# Side-chain replacements in a minibinder against a Thalassospira prophage protein

The target was a Mu-like prophage FluMu N-terminal domain-containing protein from Thalassospira, possibly represented here by a single domain.

Target sequence: MKSQMIIAGLIRRSGTSKKTGNQYDFWTATVLNKPIIQGVTAAAHGFDASEMSCDPAVAMTLRDSKFPVTCDAQLRLDRDNKAIIEVATPTTQKAVAA

Starting binder, 80 residues: ERVYLQYYPNPDTGRTRYILTVEDEDTGRRYRVSGSMTEEEKLELMRRYGLRNQVQLINVLARRLLRRYRRERRRRRRRR

Folding the sequences together gives this model.
Amino acid sequence: MKSQMIIAGLIRRSGTSKKTGNQYDFWTATVLNKPIIQGVTAAAHGFDASEMSCDPAVAMTLRDSKFPVTCDAQLRLDRDNKAIIEVATPTTQKAVAA
Amino acid sequence: ERVYLQYYPNPDTGRTRYILTVEDEDTGRRYRVSGSMTEEEKLELMRRYGLRNQVQLINVLARRLLRRYRRERRRRRRRR
């Protein structure tokens, strides 16, 4: 059983934190969802966007995709119990689900 | 332990299902904790926690399901 996600792009961020000196090297996916009109968000058109970390294998799998791409995604929880995308497989279904 | 999450919105019914799976790496046994919510319940949860998007919602659901799993695991360990 897999989660459906619309992925608009994948970005690798790598470098050294000036604050801590710690190295970082990770991938993030831009995930699109139907906007939620609630609280201070009074109106919306199109999609809202957010970021979720993903394994490098996701970037390899999707490297030649035409973005945005609808995927069946397998999520796991990392050490801090945050969801990350472990595997993403493009689907033929283009309907947006949120 | 390995922990997986599945999140399934359903626009036709307006009901979202979510499933947390915990796999014991030594035995391969899987334990599942699941829930569902209506659109109204989803919006209320998002208002309560100040959530603006699906990613934030998924992370809150994961935390809530993990707490439920841990509580249920403690109860099972106390039985003999």

The site lay mostly on the target's strands. The binder's first strand paired with one of them, Val3 and Leu5 making backbone hydrogen bonds to target Leu77 and Leu75, and ran on toward the target's N terminus. The binder's second helix covered target Ser50, Met52, Leu75 and Leu77, while its first helix reached Ile36 in a target loop.

All structures and binding effects described here are predictions, not experimental findings. Each step altered the incumbent, meaning the best binder up to that point.

## Alanine in place of Leu43

Leu43, in the binder's first helix, only grazed target Ile36 and Gln38. Alanine here was a predicted setback for binding. The variant could not be placed reliably on the target. Such light contacts hardly explain the loss, so the leucine may have supported the binder's own fold.

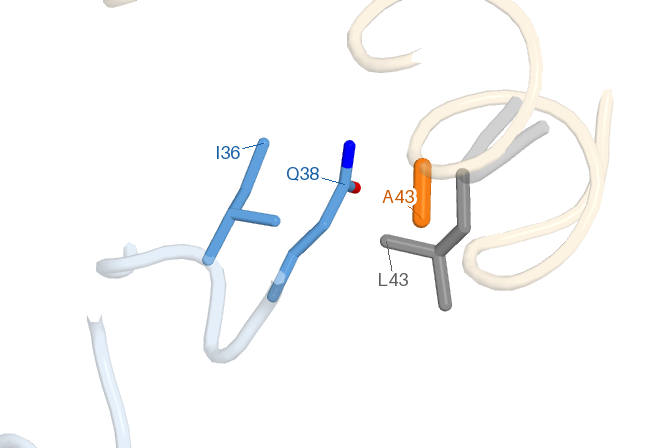
Alanine in place of Leu43 near target Ile36 and Gln38, with the old side chain gray, the new one orange and target residues blue. Each close-up shows one of several predicted models, with close polar atoms joined by dashes; only those that persist from model to model count as bonds in the text.

## Tyrosine in place of Gln54

Gln54, in the binder's second helix, rested against target Asn33. For modelled binding, tyrosine was harmful. No dependable complex emerged, but a rigid aromatic ring may fit poorly where a flexible amide had met a polar neighbour.

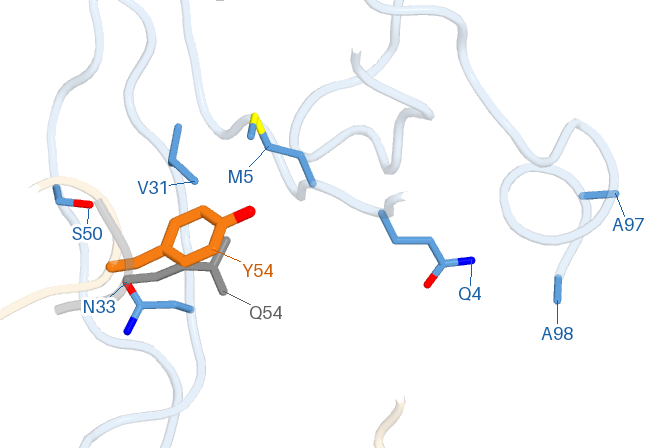
Tyrosine in place of Gln54, with target residues including Val31, Asn33 and Ser50.

## Phenylalanine in place of Tyr8, aspartate in place of Asn53

Binder Tyr8 lay against target Met1, Lys2 and Ser3, and binder Asn53, in a loop, against target Ser50. Together, the replacements appeared to compromise predicted binding. The binding mode became uncertain, and the loss of a hydroxyl could not be separated from the addition of a charge.

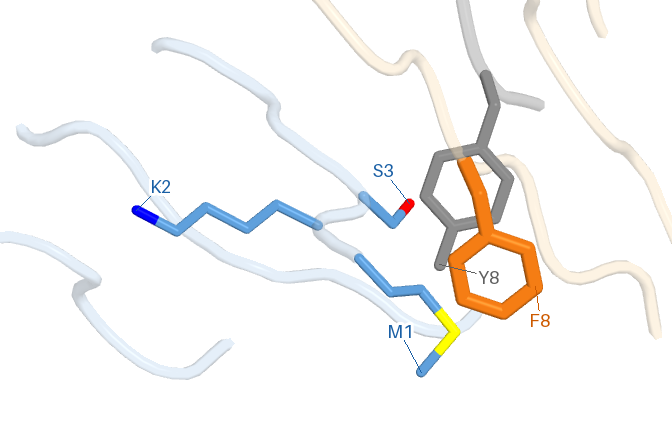
Phenylalanine in place of Tyr8, beside target Met1, Lys2 and Ser3.

## Arginine in place of Lys42

Lys42, in the binder's first helix, had no lasting contact with the target. With arginine, the predicted outcome was a loss of affinity. The model settled on no clear pose, and the contacts do not explain why so conservative a replacement mattered.

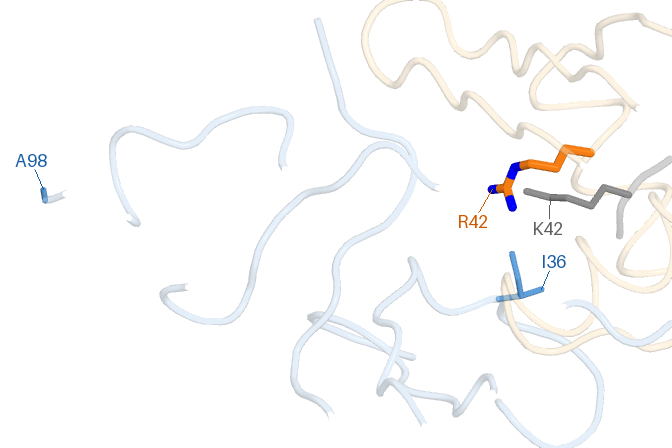
Arginine in place of Lys42, with target Ile36 and Ala98.

## Aspartate in place of Asn59

Asn59, in the binder's second helix, hydrogen-bonded to the backbone of target Ala83. Carrying aspartate, the binder was predicted to bind worse than the incumbent. Its placement was unresolved. Asparagine can donate a hydrogen bond to a backbone carbonyl and charged aspartate cannot, which may account for the loss.

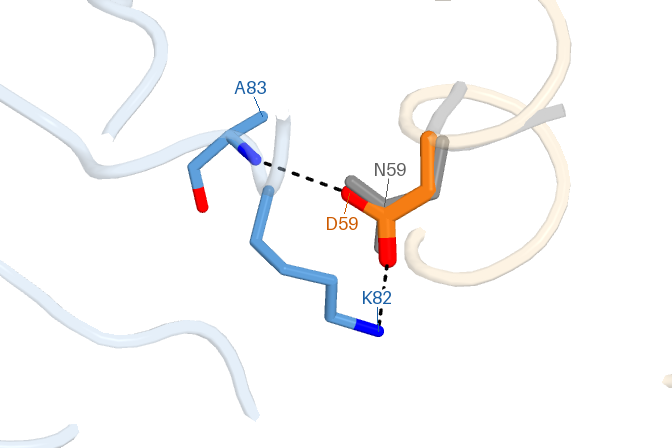
Aspartate in place of Asn59, beside target Lys82 and Ala83.

## Serine in place of Arg47, histidine in place of Gln54

Binder Arg47 brushed target Gln38, while binder Gln54 contacted target Asn33. The double variant was expected to bind far less strongly. It gave no trustworthy pose. The result fitted the idea that rings are unwelcome at position 54, although the serine could equally have been responsible.

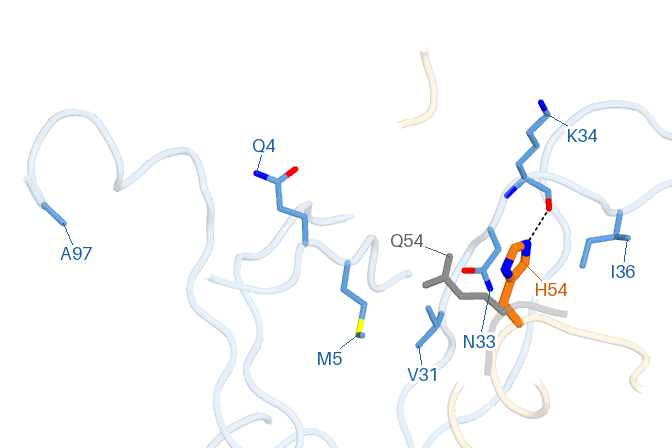
Histidine in place of Gln54, with target residues including Asn33, Lys34 and Ile36.

## Phenylalanine in place of Met46

Met46, in the binder's first helix, leaned on target Ile36. Introducing phenylalanine set predicted binding back. No convincing complex was found. Both side chains are hydrophobic, so the difficulty was plausibly shape, as a ring cannot bend around its neighbours like methionine.

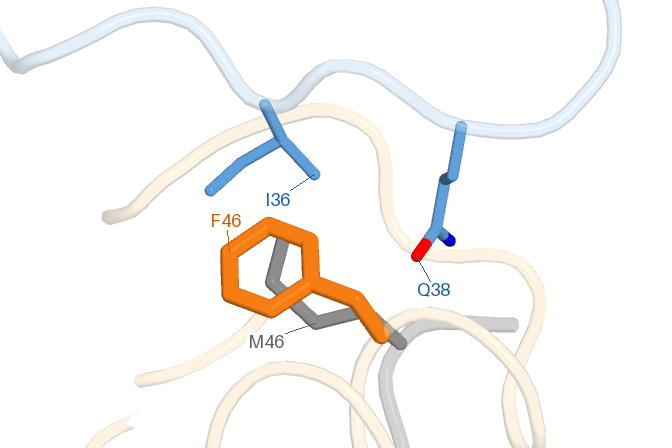
Phenylalanine in place of Met46, near target Ile36 and Gln38.

## Glutamine in place of Ala62

Ala62, in the binder's second helix, sat against target Leu77. Glutamine was very harmful to computed binding. The variant had no well-defined position on the target. The helix probably approached closely enough here to leave room for a methyl group but not a long polar side chain.

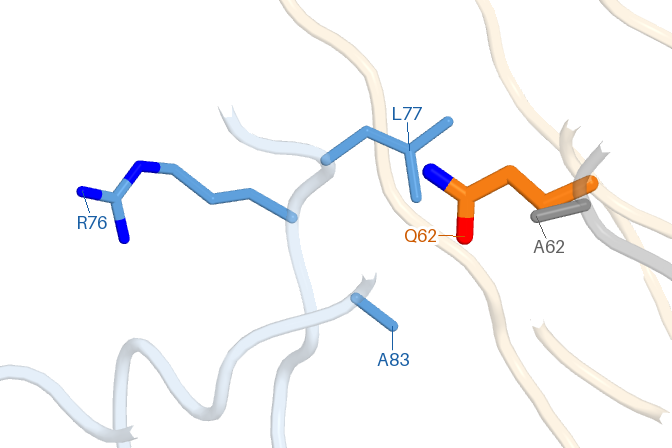
Glutamine in place of Ala62, laid onto the earlier design's pose, with target Arg76, Leu77 and Ala83.

## Isoleucine in place of Val3

Binder Val3 both paired with the backbone of target Leu77 and packed against that residue. Isoleucine appeared to boost predicted binding, and this variant replaced the starting design as incumbent. Both interactions persisted, although binder Leu66 lost contact with target Leu77. Isoleucine keeps the beta branching that suits a strand, and its extra carbon may have filled the space beside the leucine better.

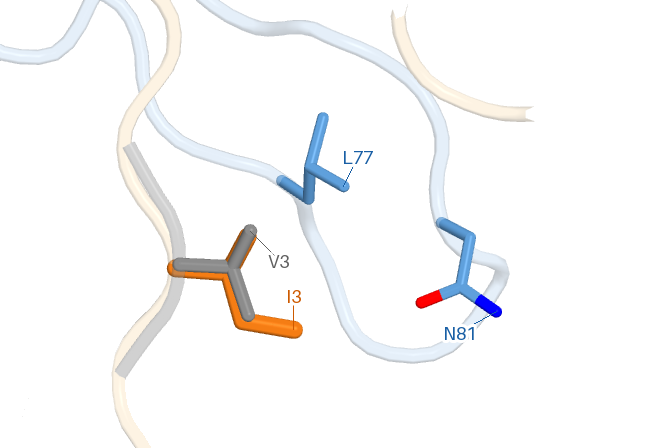
Isoleucine in place of Val3, with target Leu77 and Asn81.

## Phenylalanine in place of Tyr7, glutamate in place of Arg76

Binder Tyr7 hydrogen-bonded through its backbone to target Ser3. The binder's own Arg76, in the second helix, had no stable target contact. The prediction for the pair was a gain of affinity, and both replacements were carried forward.

Phe7 kept the bond and added a backbone-to-backbone one with target Ser3, while binder Pro9 came against target Met1. Glu76 stayed out of the interface. Extended strand pairing is an attractive explanation, but the glutamate also reduced the charge of an arginine-rich tail, and neither replacement was tested alone.

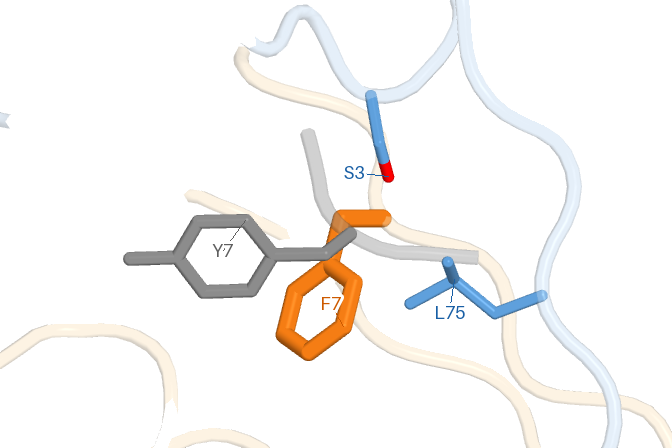
Phenylalanine in place of Tyr7, with target Ser3 and Leu75.

## Leucine in place of Asn53

Binder Asn53 touched target Ser50 from just before the second helix. With leucine there, the binder was modelled to bind far worse than the incumbent. No reliable arrangement was obtained. A small polar residue probably suits the serine, and asparagine might also cap the helix, which a leucine side chain cannot do.

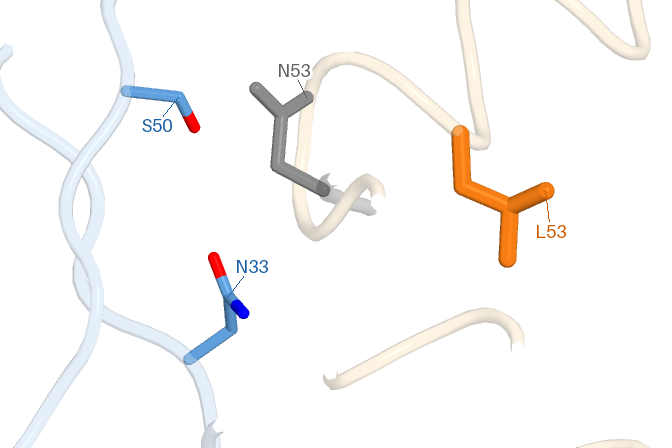
Leucine in place of Asn53, laid onto the earlier design's pose, with target Asn33 and Ser50.

## Asparagine in place of Tyr8

In the incumbent, Tyr8 packed against only Met1 of the target. The asparagine variant was predicted to bind more strongly and became the incumbent.

Asn8 merely skimmed target Lys2, Ser3 and Gln4, but contacts shifted elsewhere. Binder Tyr4 gained target Gln74 and binder Gln6 gained target Met1, while binder Pro9 and Ile58 lost target Met1 and Leu75, respectively. Removing the ring may have let the strand settle more favorably.

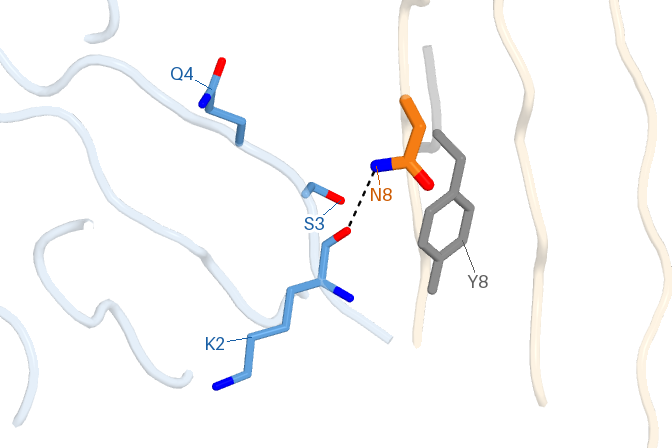
Asparagine in place of Tyr8, with the old binder laid onto the new pose beside target Lys2, Ser3 and Gln4.

## Methionine in place of Arg64

Arg64, in the binder's second helix, made no persistent target contact. Methionine was a neutral change for predicted binding and was not kept. It found no partner either, which probably explains the indifference.

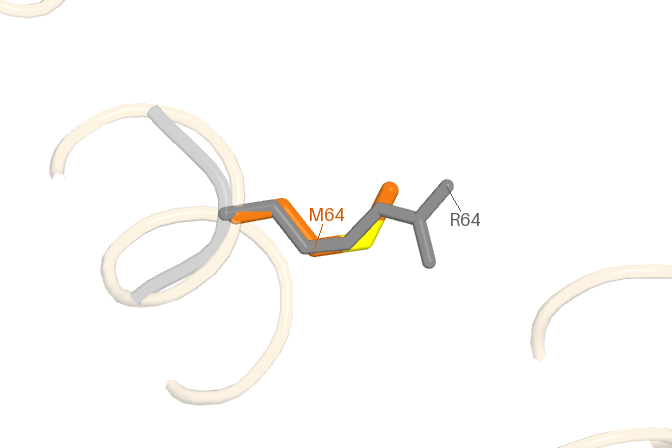
Methionine in place of Arg64, with no target residue close enough to draw.

## Leucine in place of Asp12

Asp12 lay in a binder loop without a regular partner on the target. For computed binding, leucine was inconsequential, and the incumbent stood. The leucine also stayed unengaged, so its hydrophobic surface presumably had nothing on the target to cover.

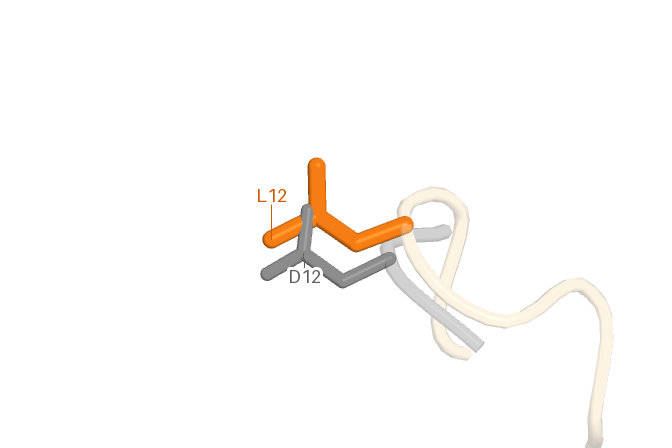
Leucine in place of Asp12, with no target residue within drawing range.

## Glutamate in place of Gln6, tyrosine in place of Asn8

Binder Gln6 rested on target Met1, and binder Asn8 lightly touched target Lys2, Ser3 and Gln4. The pair appeared to weaken modelled binding and was dropped.

Glu6 held no steady contact, while the restored Tyr8 took up target Met1. Elsewhere, binder Leu51 replaced Leu43 in making a backbone hydrogen bond to target Gln38, binder Arg52 formed a salt bridge with target Asp48, and binder Ile58 regained target Leu75. Binder Gln54 lost target Asn33, and binder Arg2 no longer lay near the like-charged target Arg76. Several of these shifts look favorable, so they do not readily explain the loss. Undoing the earlier gain at position 8 may have contributed, as may the glutamate.

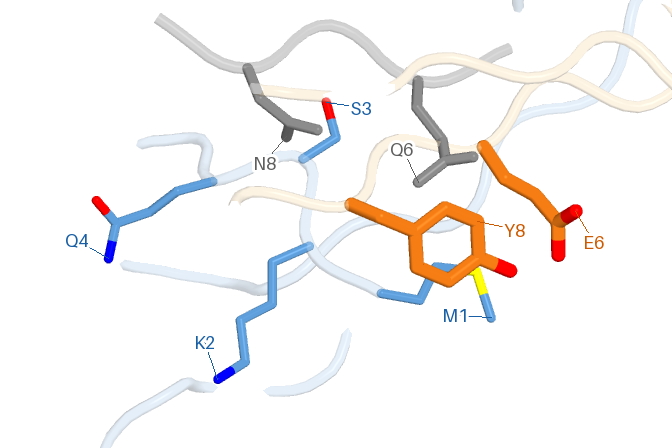
Glutamate in place of Gln6 and tyrosine in place of Asn8, with target Met1, Lys2, Ser3 and Gln4.

## Tyrosine in place of Arg70

Arg70, in the binder's second helix, just reached target Asn81. With tyrosine, predicted affinity was essentially unchanged, so the arginine stayed. Tyr70 made no lasting contact, though binder Gln6 gained a hydrogen bond to the backbone of target Met1. Position 70 was probably too peripheral to matter much.

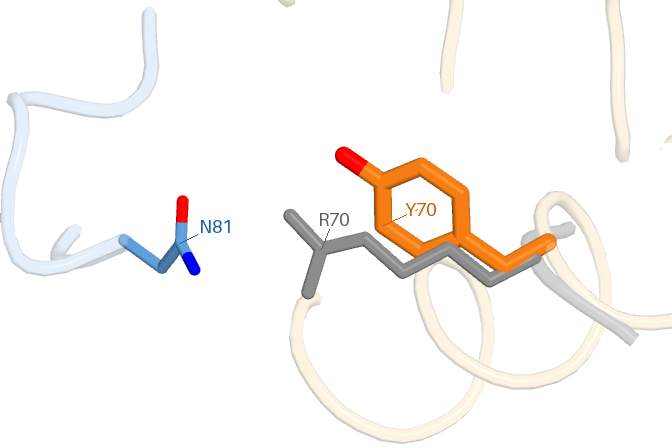
Tyrosine in place of Arg70, near target Asn81.

## Arginine in place of Met46

Binder Met46 still lay against target Ile36. Carrying arginine, the binder was expected to bind much like the incumbent, which was retained. Arg46 preserved that contact, and binder Asn59 gained one with target Lys82. Arginine's aliphatic stem can stand in for methionine, suggesting that this position needs length and flexibility. That would also fit the loss with phenylalanine, though it was tested in an earlier design.

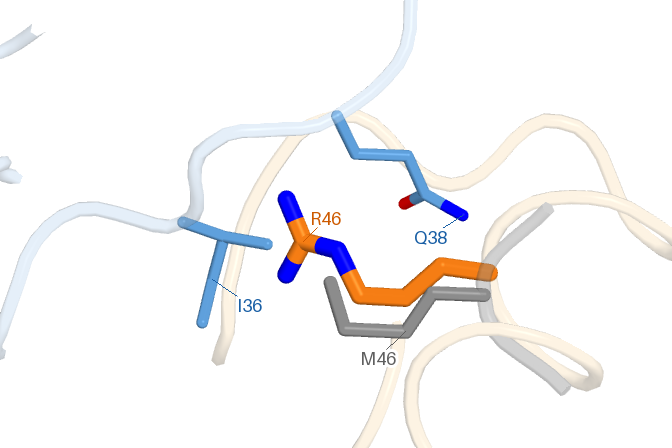
Arginine in place of Met46, near target Ile36 and Gln38.

## Aspartate in place of Leu5

Leu5, midway along the binder's first strand, paired with the backbone of target Leu75. The aspartate variant was predicted to bind far less strongly and was discarded. No credible pose remained. Although the hydrogen bonding belonged to the backbone, aspartate is a poor strand former and would put a charge near a hydrophobic surface, either of which could undo the pairing.

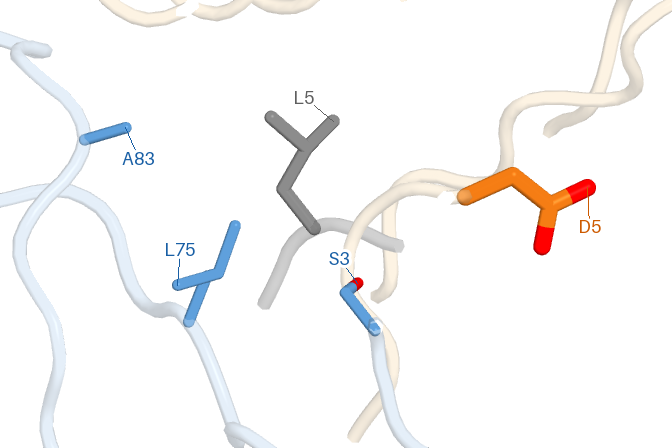
Aspartate in place of Leu5, laid onto the earlier design's pose, with target Ser3, Leu75 and Ala83.

## The final design and what the target favors

The best design carried isoleucine in place of Val3, phenylalanine in place of Tyr7, asparagine in place of Tyr8 and glutamate in place of Arg76. It was predicted to bind far better than the starting binder, and its interface was modelled with confidence.

Final sequence: ERIYLQFNPNPDTGRTRYILTVEDEDTGRRYRVSGSMTEEEKLELMRRYGLRNQVQLINVLARRLLRRYRRERRRERRRR

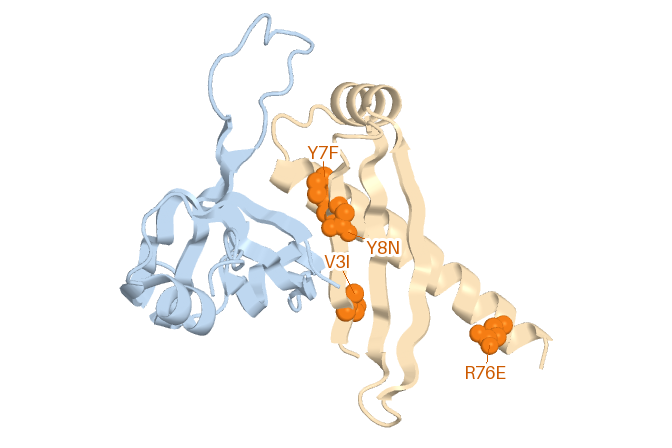
The whole final complex, with the target pale blue, the binder pale orange and side chains that differ from the start as orange spheres.

The predictions favor a binder strand that pairs with target Leu75 and Leu77 and continues to target Ser3. Along that strand, they prefer isoleucine to valine at position 3, leucine to aspartate at 5, and asparagine to tyrosine at 8. Binder Phe7 and Glu76 are supported only as a pair.

On the helical side, binder Val55 and Ile58 covered target Met52, though neither was varied. Around them, the predictions favor polar Asn53 and Gln54 against target Ser50 and Asn33, the amide of Asn59 at the backbone of target Ala83, and small Ala62 against target Leu77. In the binder's first helix, they favor keeping Lys42 and Leu43, with a long, flexible side chain at 46 for target Ile36.

They argue against aspartate at binder positions 5 and 59, leucine at 53, aromatic rings at 46 and 54, and a long polar side chain at 62. They give no reason to add hydrophobic side chains at 12, 64 or 70, where the binder made little or no contact with the target.